# A nanobody against KWG Leptospira from Moraxella

Target sequence: MKKLLKPPVIAPALSSVSALACEKPQVTGYTSVDCLKDGLAKVKQNGKFGFIDNKGKVVIPVQYDNAWVFENGKALVQLNGEEFYIDETGKRLN

Starting nanobody: DVQLVESGGGLVQPGGSLRLSCAASESTFRLRAYAWYRQGPGEQRELVAVIEGARITNYADSVKGRFTISRDNAKNMVYLLMSNLRPEDTAVYYCNRPFGGPWGQGTQVTVSS

This is the structural model for those sequences.
Amino acid sequence: MKKLLKPPVIAPALSSVSALACEKPQVTGYTSVDCLKDGLAKVKQNGKFGFIDNKGKVVIPVQYDNAWVFENGKALVQLNGEEFYIDETGKRLN
Amino acid sequence: DVQLVESGGGLVQPGGSLRLSCAASESTFRLRAYAWYRQGPGEQRELVAVIEGARITNYADSVKGRFTISRDNAKNMVYLLMSNLRPEDTAVYYCNRPFGGPWGQGTQVTVSS
């Protein structure tokens, strides 16, 4: 789940709006690029998902049929009907 | 096709405990991850917990240390044990597969004195 980015019901604030700023690597060639989370951005190419770092370097090549973003050092991915967690290097955790 | 059916909700006092159940009748149960979500009044549905395999779990920060997700592969059941419940845990709780599937009716959890 995304962090709840919708603004609070309350308008402007003296409060710190929790700036869940979406930073994205400056890259081309992907059909989508998600916000960086834990230093990695989920990307999509040719219907498959992978992850790049903040400089646009491929860390986990596009290969998964589906993927969540990283959180707590791991991301859930789907490959060929199987779903499993990987670490930030792409190594399967189970 | 597959229907995930939630149960076990109810009214509980703050500090109490409740165990939710999710029945999943599918042959690929062991290959899949399962998740609990919740939706409070006027809120968007949010992820609560995920389980993959027998031991790989992930939790929303707001429930970490208080909630435990588990599964029983022999019965095709997923559970959410909720402890030290707080009023902000009041929500309809849903079980689903992380990468899609229809939403069930959910089970209401109300934490109120």

The site lay mainly on the target's strands, around Trp68, Leu76 and Glu83 to Tyr85, and on neighbouring loops. Residues are numbered sequentially along each chain, not by an antibody scheme. All structures and binding effects here are model predictions, not experimental findings.

## The loops around the target's Glu83 and Trp68

In round 1, phenylalanine in place of Leu31 and serine in place of Gly53 rendered the binder far more potent in the prediction. Phe31 in CDR1 kept leucine's backbone hydrogen bond to the target's Glu83 and added packing against Glu82. In CDR2, Ser53 grazed the target's Glu82, Glu83 and Arg92, where glycine had made no steady contact. The pose shifted, and the binder's Asn58 gained a hydrogen bond to the target's Glu71 backbone. Neither mutation could be credited alone, and both were carried forward.

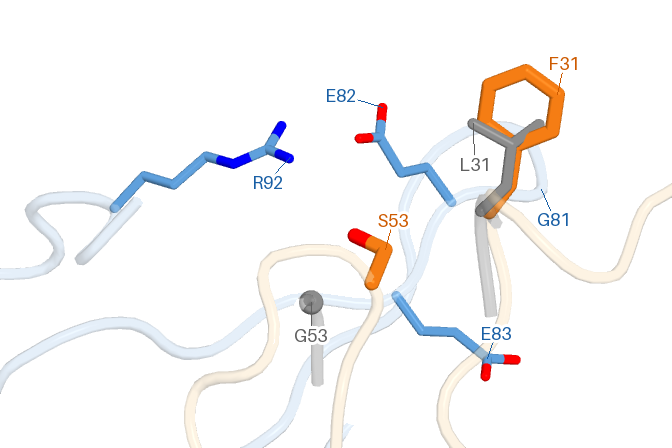
Phenylalanine for Leu31 and serine for Gly53 near the target's Gly81, Glu82, Glu83 and Arg92, with old side chains gray, new ones orange and target residues blue. Throughout, dashed lines are the polar contacts of just the one model drawn; the text counts only contacts that most of the models share.

Predicted binding after round 2, with methionine in place of Pro98, was much weaker than for the running best. This CDR3 proline had rested on the target's Trp68 and Leu76, with a backbone hydrogen bond to Trp68. The variant had no reliable pose; perhaps the loop needed proline's rigidity.

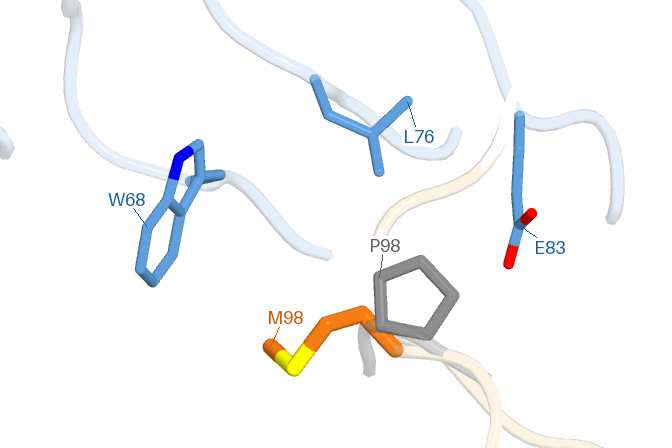
Methionine for Pro98, with the target's Trp68, Leu76 and Glu83.

Round 3, glutamate in place of Ser53, gave a large predicted affinity loss. The variant could not be placed confidently. Serine had sat beside the target's Glu82 and Glu83, so a longer, negative side chain was plausibly repelled, despite the target's nearby Arg92.

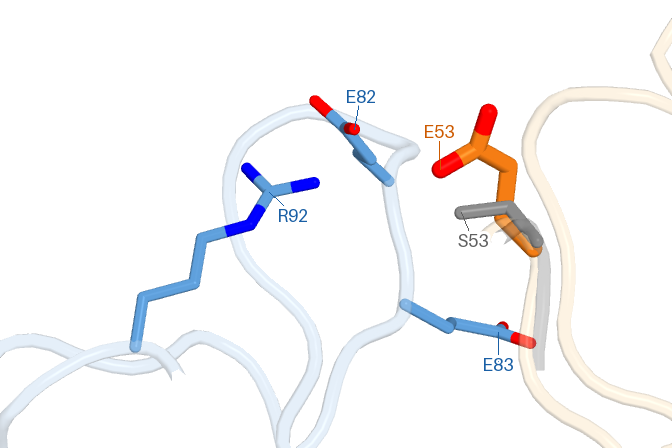
Glutamate for Ser53, laid onto the earlier pose beside the target's Glu82, Glu83 and Arg92.

## The CDR2 and CDR3 packing sites and their neighbours

In round 4, valine in place of Ile56 and tyrosine in place of Phe99 left the binder predicted to be far less potent, with no dependable pose. Ile56 in CDR2 had packed against the target's Lys74, Tyr85, Leu93 and Asn94. Phe99 in CDR3 had nestled among the target's Asn66, Ala67, Trp68, Leu76, Val77, Gln78 and Glu83. Valine removes a carbon and tyrosine adds a hydroxyl, and either might have spoiled a close fit.

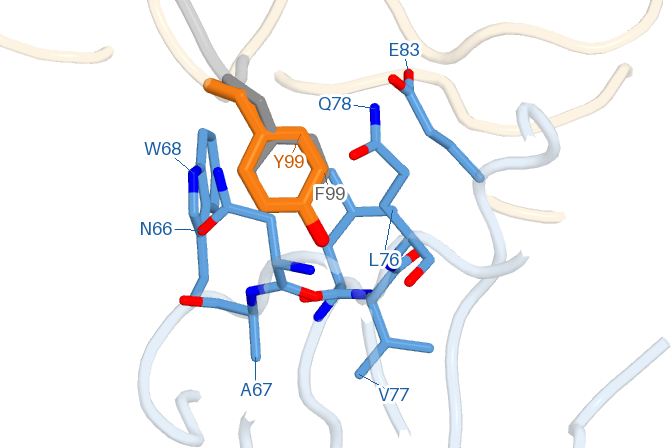
Tyrosine for Phe99, laid onto the earlier pose among target residues including Trp68, Leu76 and Gln78.

Binding after round 5, with asparagine in place of Arg32, was computed to be weaker. This CDR1 arginine had formed a salt bridge with the target's Glu83, whereas short, neutral asparagine only brushed Gly81 and Glu83. Losing the charge pair was the likely cost.

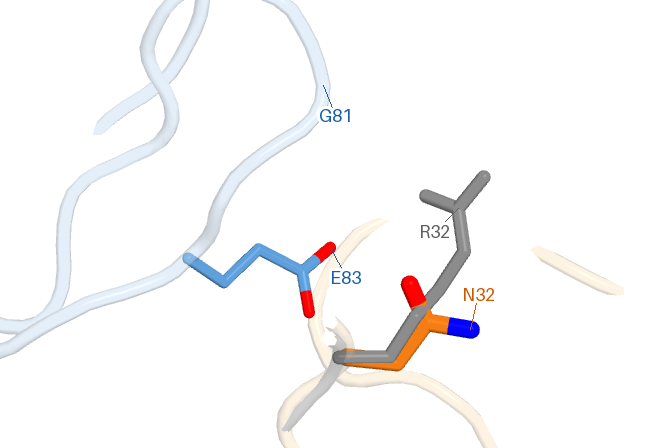
Asparagine for Arg32 near the target's Gly81 and Glu83, with the old binder laid onto the new pose.

Round 6 put histidine in place of Ile56 and tyrosine in place of Phe99, for a large predicted drop in affinity. No trustworthy pose emerged. Both hydrophobic side chains had become more polar, and since tyrosine again came with a second mutation, its own effect remained unknown.

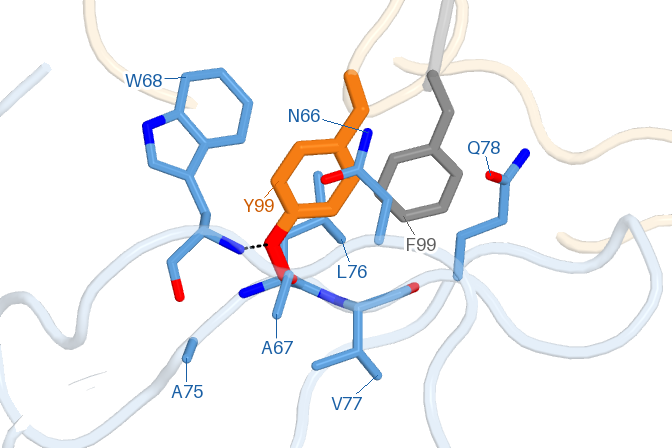
Tyrosine for Phe99, with target residues including Trp68, Ala75 and Leu76.

In round 7, histidine in place of Phe99 alone made the modelled binder far less potent. Its placement was uncertain, but this isolated the position. A smaller, polar ring presumably could not replace phenylalanine against the target's Trp68 and Leu76.

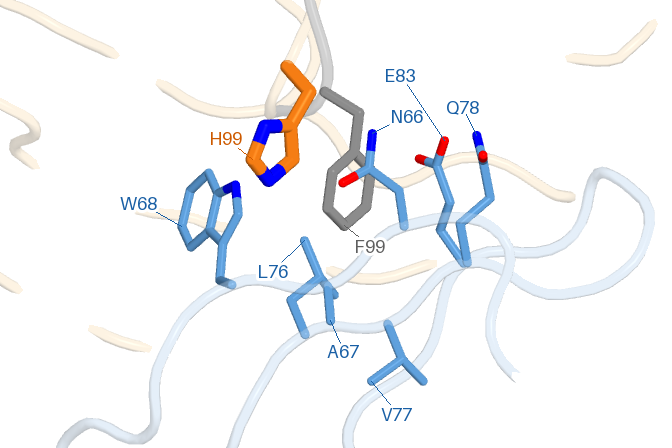
Histidine for Phe99, laid onto the earlier pose by target residues including Trp68 and Leu76.

Predicted binding after round 8, with lysine in place of Phe31 and asparagine in place of Phe99, was far weaker. Lysine might have suited the target's Glu82, where Phe31 had packed, but no convincing pose was available to show it. Removing the ring at 99 could have been enough to explain the loss.

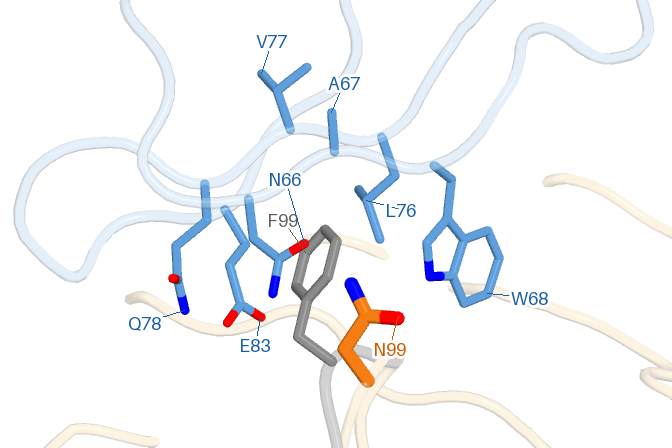
Asparagine for Phe99, laid onto the earlier pose near target residues including Ala67, Trp68 and Leu76.

Round 9, arginine in place of Tyr59 with asparagine in place of Phe99, brought a steep fall in computed affinity. Again the pose was unresolved. Tyr59 in CDR2 had only skimmed the target's Asn72, so suspicion fell on the far more extensive packing of Phe99, though the mutations were not separated.

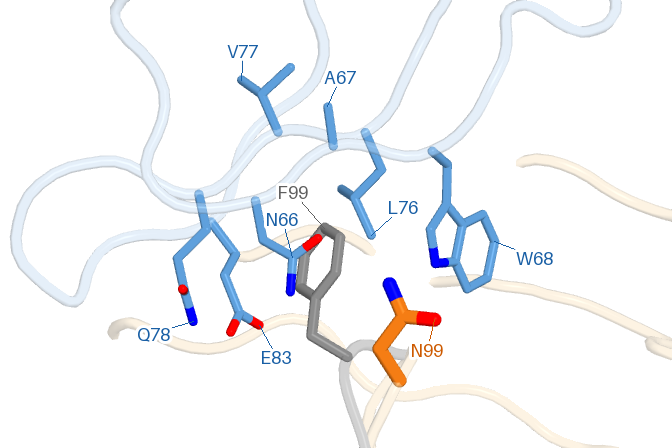
Asparagine for Phe99, overlaid on the earlier pose with target residues including Trp68, Val77 and Gln78.

In round 10, lysine in place of Ile56 rendered the binder less potent in the model. Of isoleucine's partners on the target, lysine kept only Asn94, and its charge lay near the target's positive Arg92. The pose moved, breaking the backbone hydrogen bonds from Phe31 to the target's Glu83 and from Thr57 to its Lys74, along with Ala33's packing on its Leu76. Lost hydrophobic contact and charge repulsion probably both contributed.

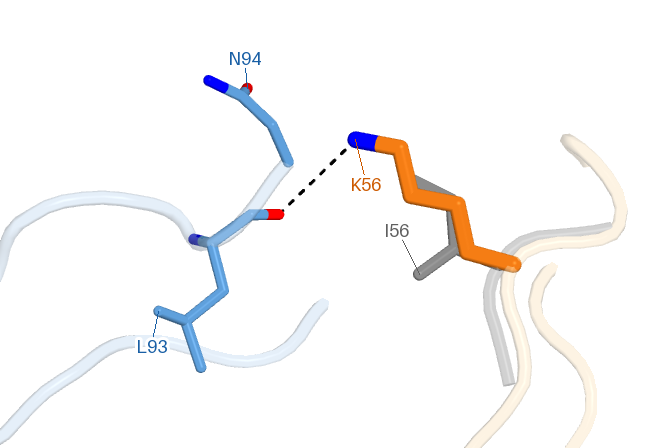
Lysine for Ile56 by the target's Leu93 and Asn94, with the old binder laid onto the new pose.

## The Glu83 side and the target's C-terminus

Binding after round 11, with tyrosines in place of both Phe31 and Arg32, was predicted to be much weaker. Tyr31 kept the backbone bond to the target's Glu83 but lost the packing on Glu82, while Tyr32 lay against Glu83 with no charge to pair with it. The binder shifted, losing backbone hydrogen bonds from Thr57 to the target's Lys74 and from Pro98 to its Trp68. The missing salt bridge echoed round 5, but Tyr31 may have shared the blame.

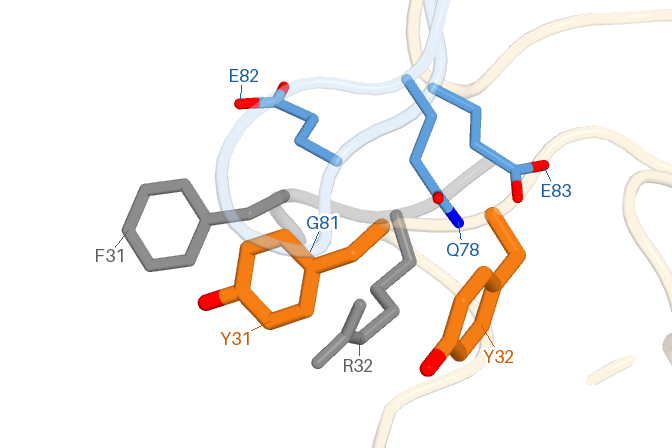
Tyrosines for Phe31 and Arg32, with the target's Gln78, Gly81, Glu82 and Glu83.

Round 12, glycine in place of Ala54, produced a large predicted affinity gain and became the running best. Either residue at this CDR2 position only grazed the target's Asn94. Elsewhere, Tyr59 gained a backbone hydrogen bond to the target's Asn72, and Pro98 lost its bond to the target's Trp68. These contacts hardly explained the gain; glycine may have let the turn adopt a more comfortable backbone shape.

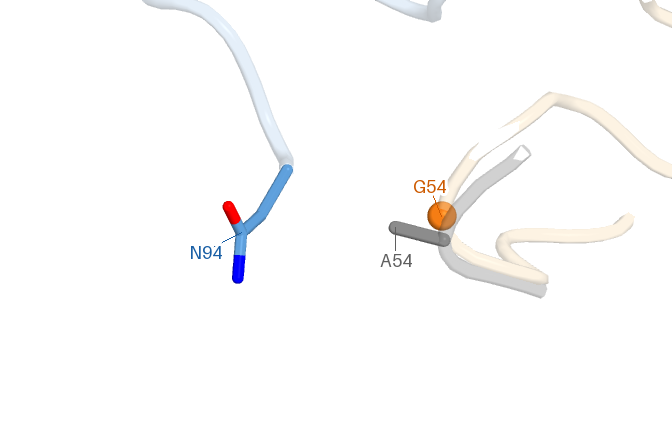
Glycine for Ala54 near the target's Asn94, with the old binder laid onto the new pose.

## The face around the target's Trp68 and Tyr85

In round 13, methionine in place of Pro98, now on the Gly54 background, made the binder far less potent by prediction. Methionine touched the target's Leu76 and Glu83 but gave up proline's contact with Trp68. The binder also lost Val50's packing on that tryptophan, Phe31's packing on the target's Glu82 and Thr57's backbone bond to its Lys74. As in round 2, compact, rigid proline seemed to seat the binder better.

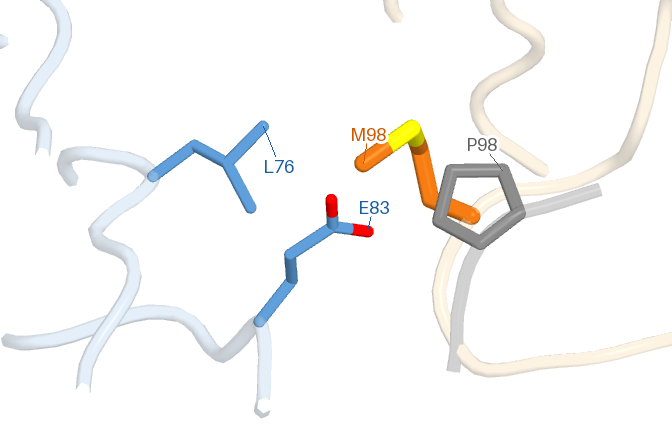
Methionine for Pro98 by the target's Leu76 and Glu83, with the old binder laid onto the new pose.

Modelled binding after round 14, with aspartate in place of Ile56 and histidine in place of Phe99, was far weaker, and no credible pose was found. Aspartate would have put a charge where isoleucine met the target's Tyr85 and Leu93. However, histidine at 99 had already been costly alone, so aspartate's share was unclear.

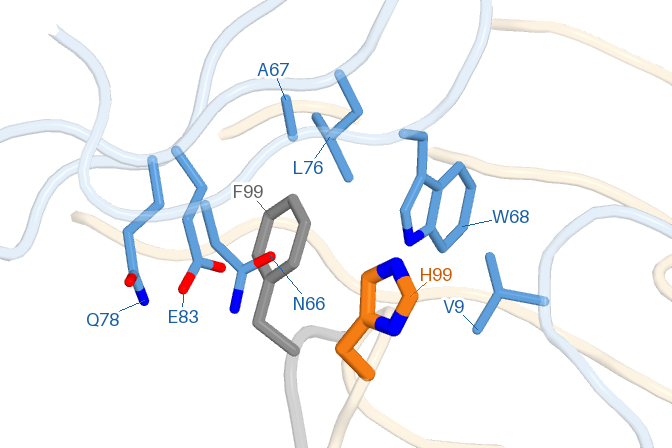
Histidine for Phe99, laid onto the earlier pose with target residues including Val9, Trp68 and Leu76.

Round 15, arginine in place of Val50, meant a large loss of predicted affinity. Valine in CDR2 had packed on the target's Trp68 and Tyr85, while arginine formed a salt bridge with Glu71 and a hydrogen bond to Tyr85. The pose shifted, however. Glu52 lost its hydrogen bond to the target's Tyr85 backbone, and Asn58 lost its hold on the target's Tyr85 and Glu71. The new polar contacts apparently could not pay for forcing a long side chain into valine's space.

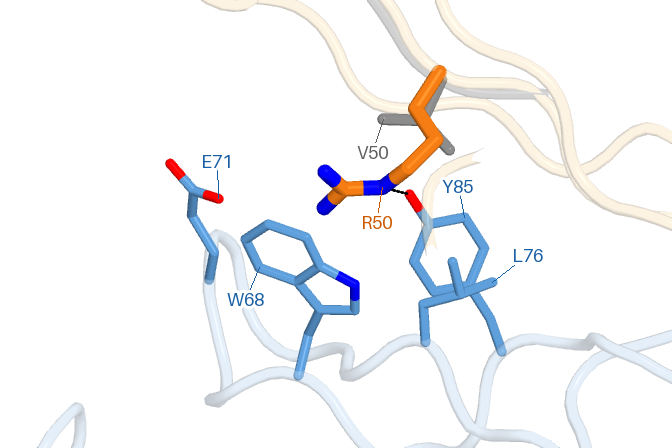
Arginine for Val50, with the target's Trp68, Glu71, Leu76 and Tyr85.

In round 16, aspartate in place of Glu52 rendered the binder more potent in the prediction, and it was kept. The shorter CDR2 side chain gave up contact with the target's Asn94 but retained the packing on Phe84 and Tyr85 and the hydrogen bond to the Tyr85 backbone. Ser53 gained a hydrogen bond to the target's Glu82, and framework Lys64 gained one to its Asn72. The shorter reach may have let CDR2 settle more snugly.

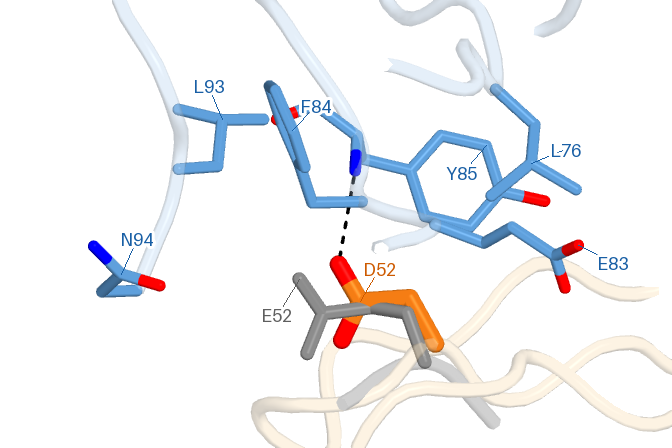
Aspartate for Glu52, with target residues including Phe84, Tyr85 and Asn94.

## The whole interface

The best design carried Phe31, Asp52, Ser53 and Gly54. It was predicted to bind far better than the start, and its modelled interface was confident.

Final nanobody: DVQLVESGGGLVQPGGSLRLSCAASESTFRFRAYAWYRQGPGEQRELVAVIDSGRITNYADSVKGRFTISRDNAKNMVYLLMSNLRPEDTAVYYCNRPFGGPWGQGTQVTVSS

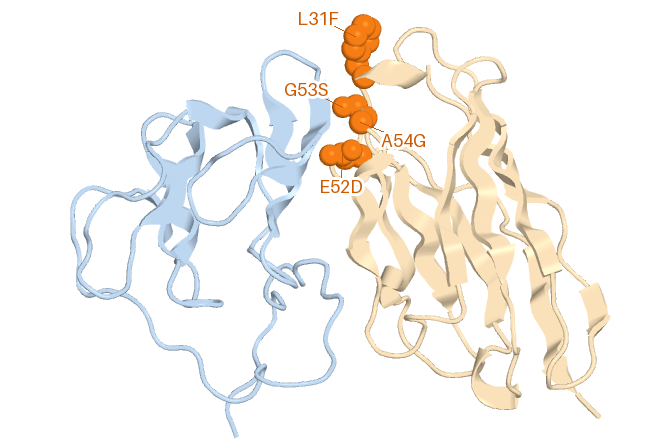
The final complex, with the target pale blue, the binder pale orange and side chains that differ from the start as orange spheres.

The predictions favored a hydrophobic core on the binder: phenylalanine at 99 and proline at 98 against the target's Trp68 and Leu76, compact valine at 50 on its Trp68 and Tyr85, and isoleucine at 56 by its Tyr85 and Leu93. Facing the target's acidic Glu82 and Glu83, they favored arginine at 32, with phenylalanine at 31 and small, neutral serine at 53 supported as a pair. CDR2 did best with a short acid at 52 bonding to the target's Tyr85 backbone, and glycine at 54.

They argued against a polar replacement for Phe99, methionine at 98, long positive side chains at 50 or 56, an acid at 53, and giving up Arg32's salt bridge.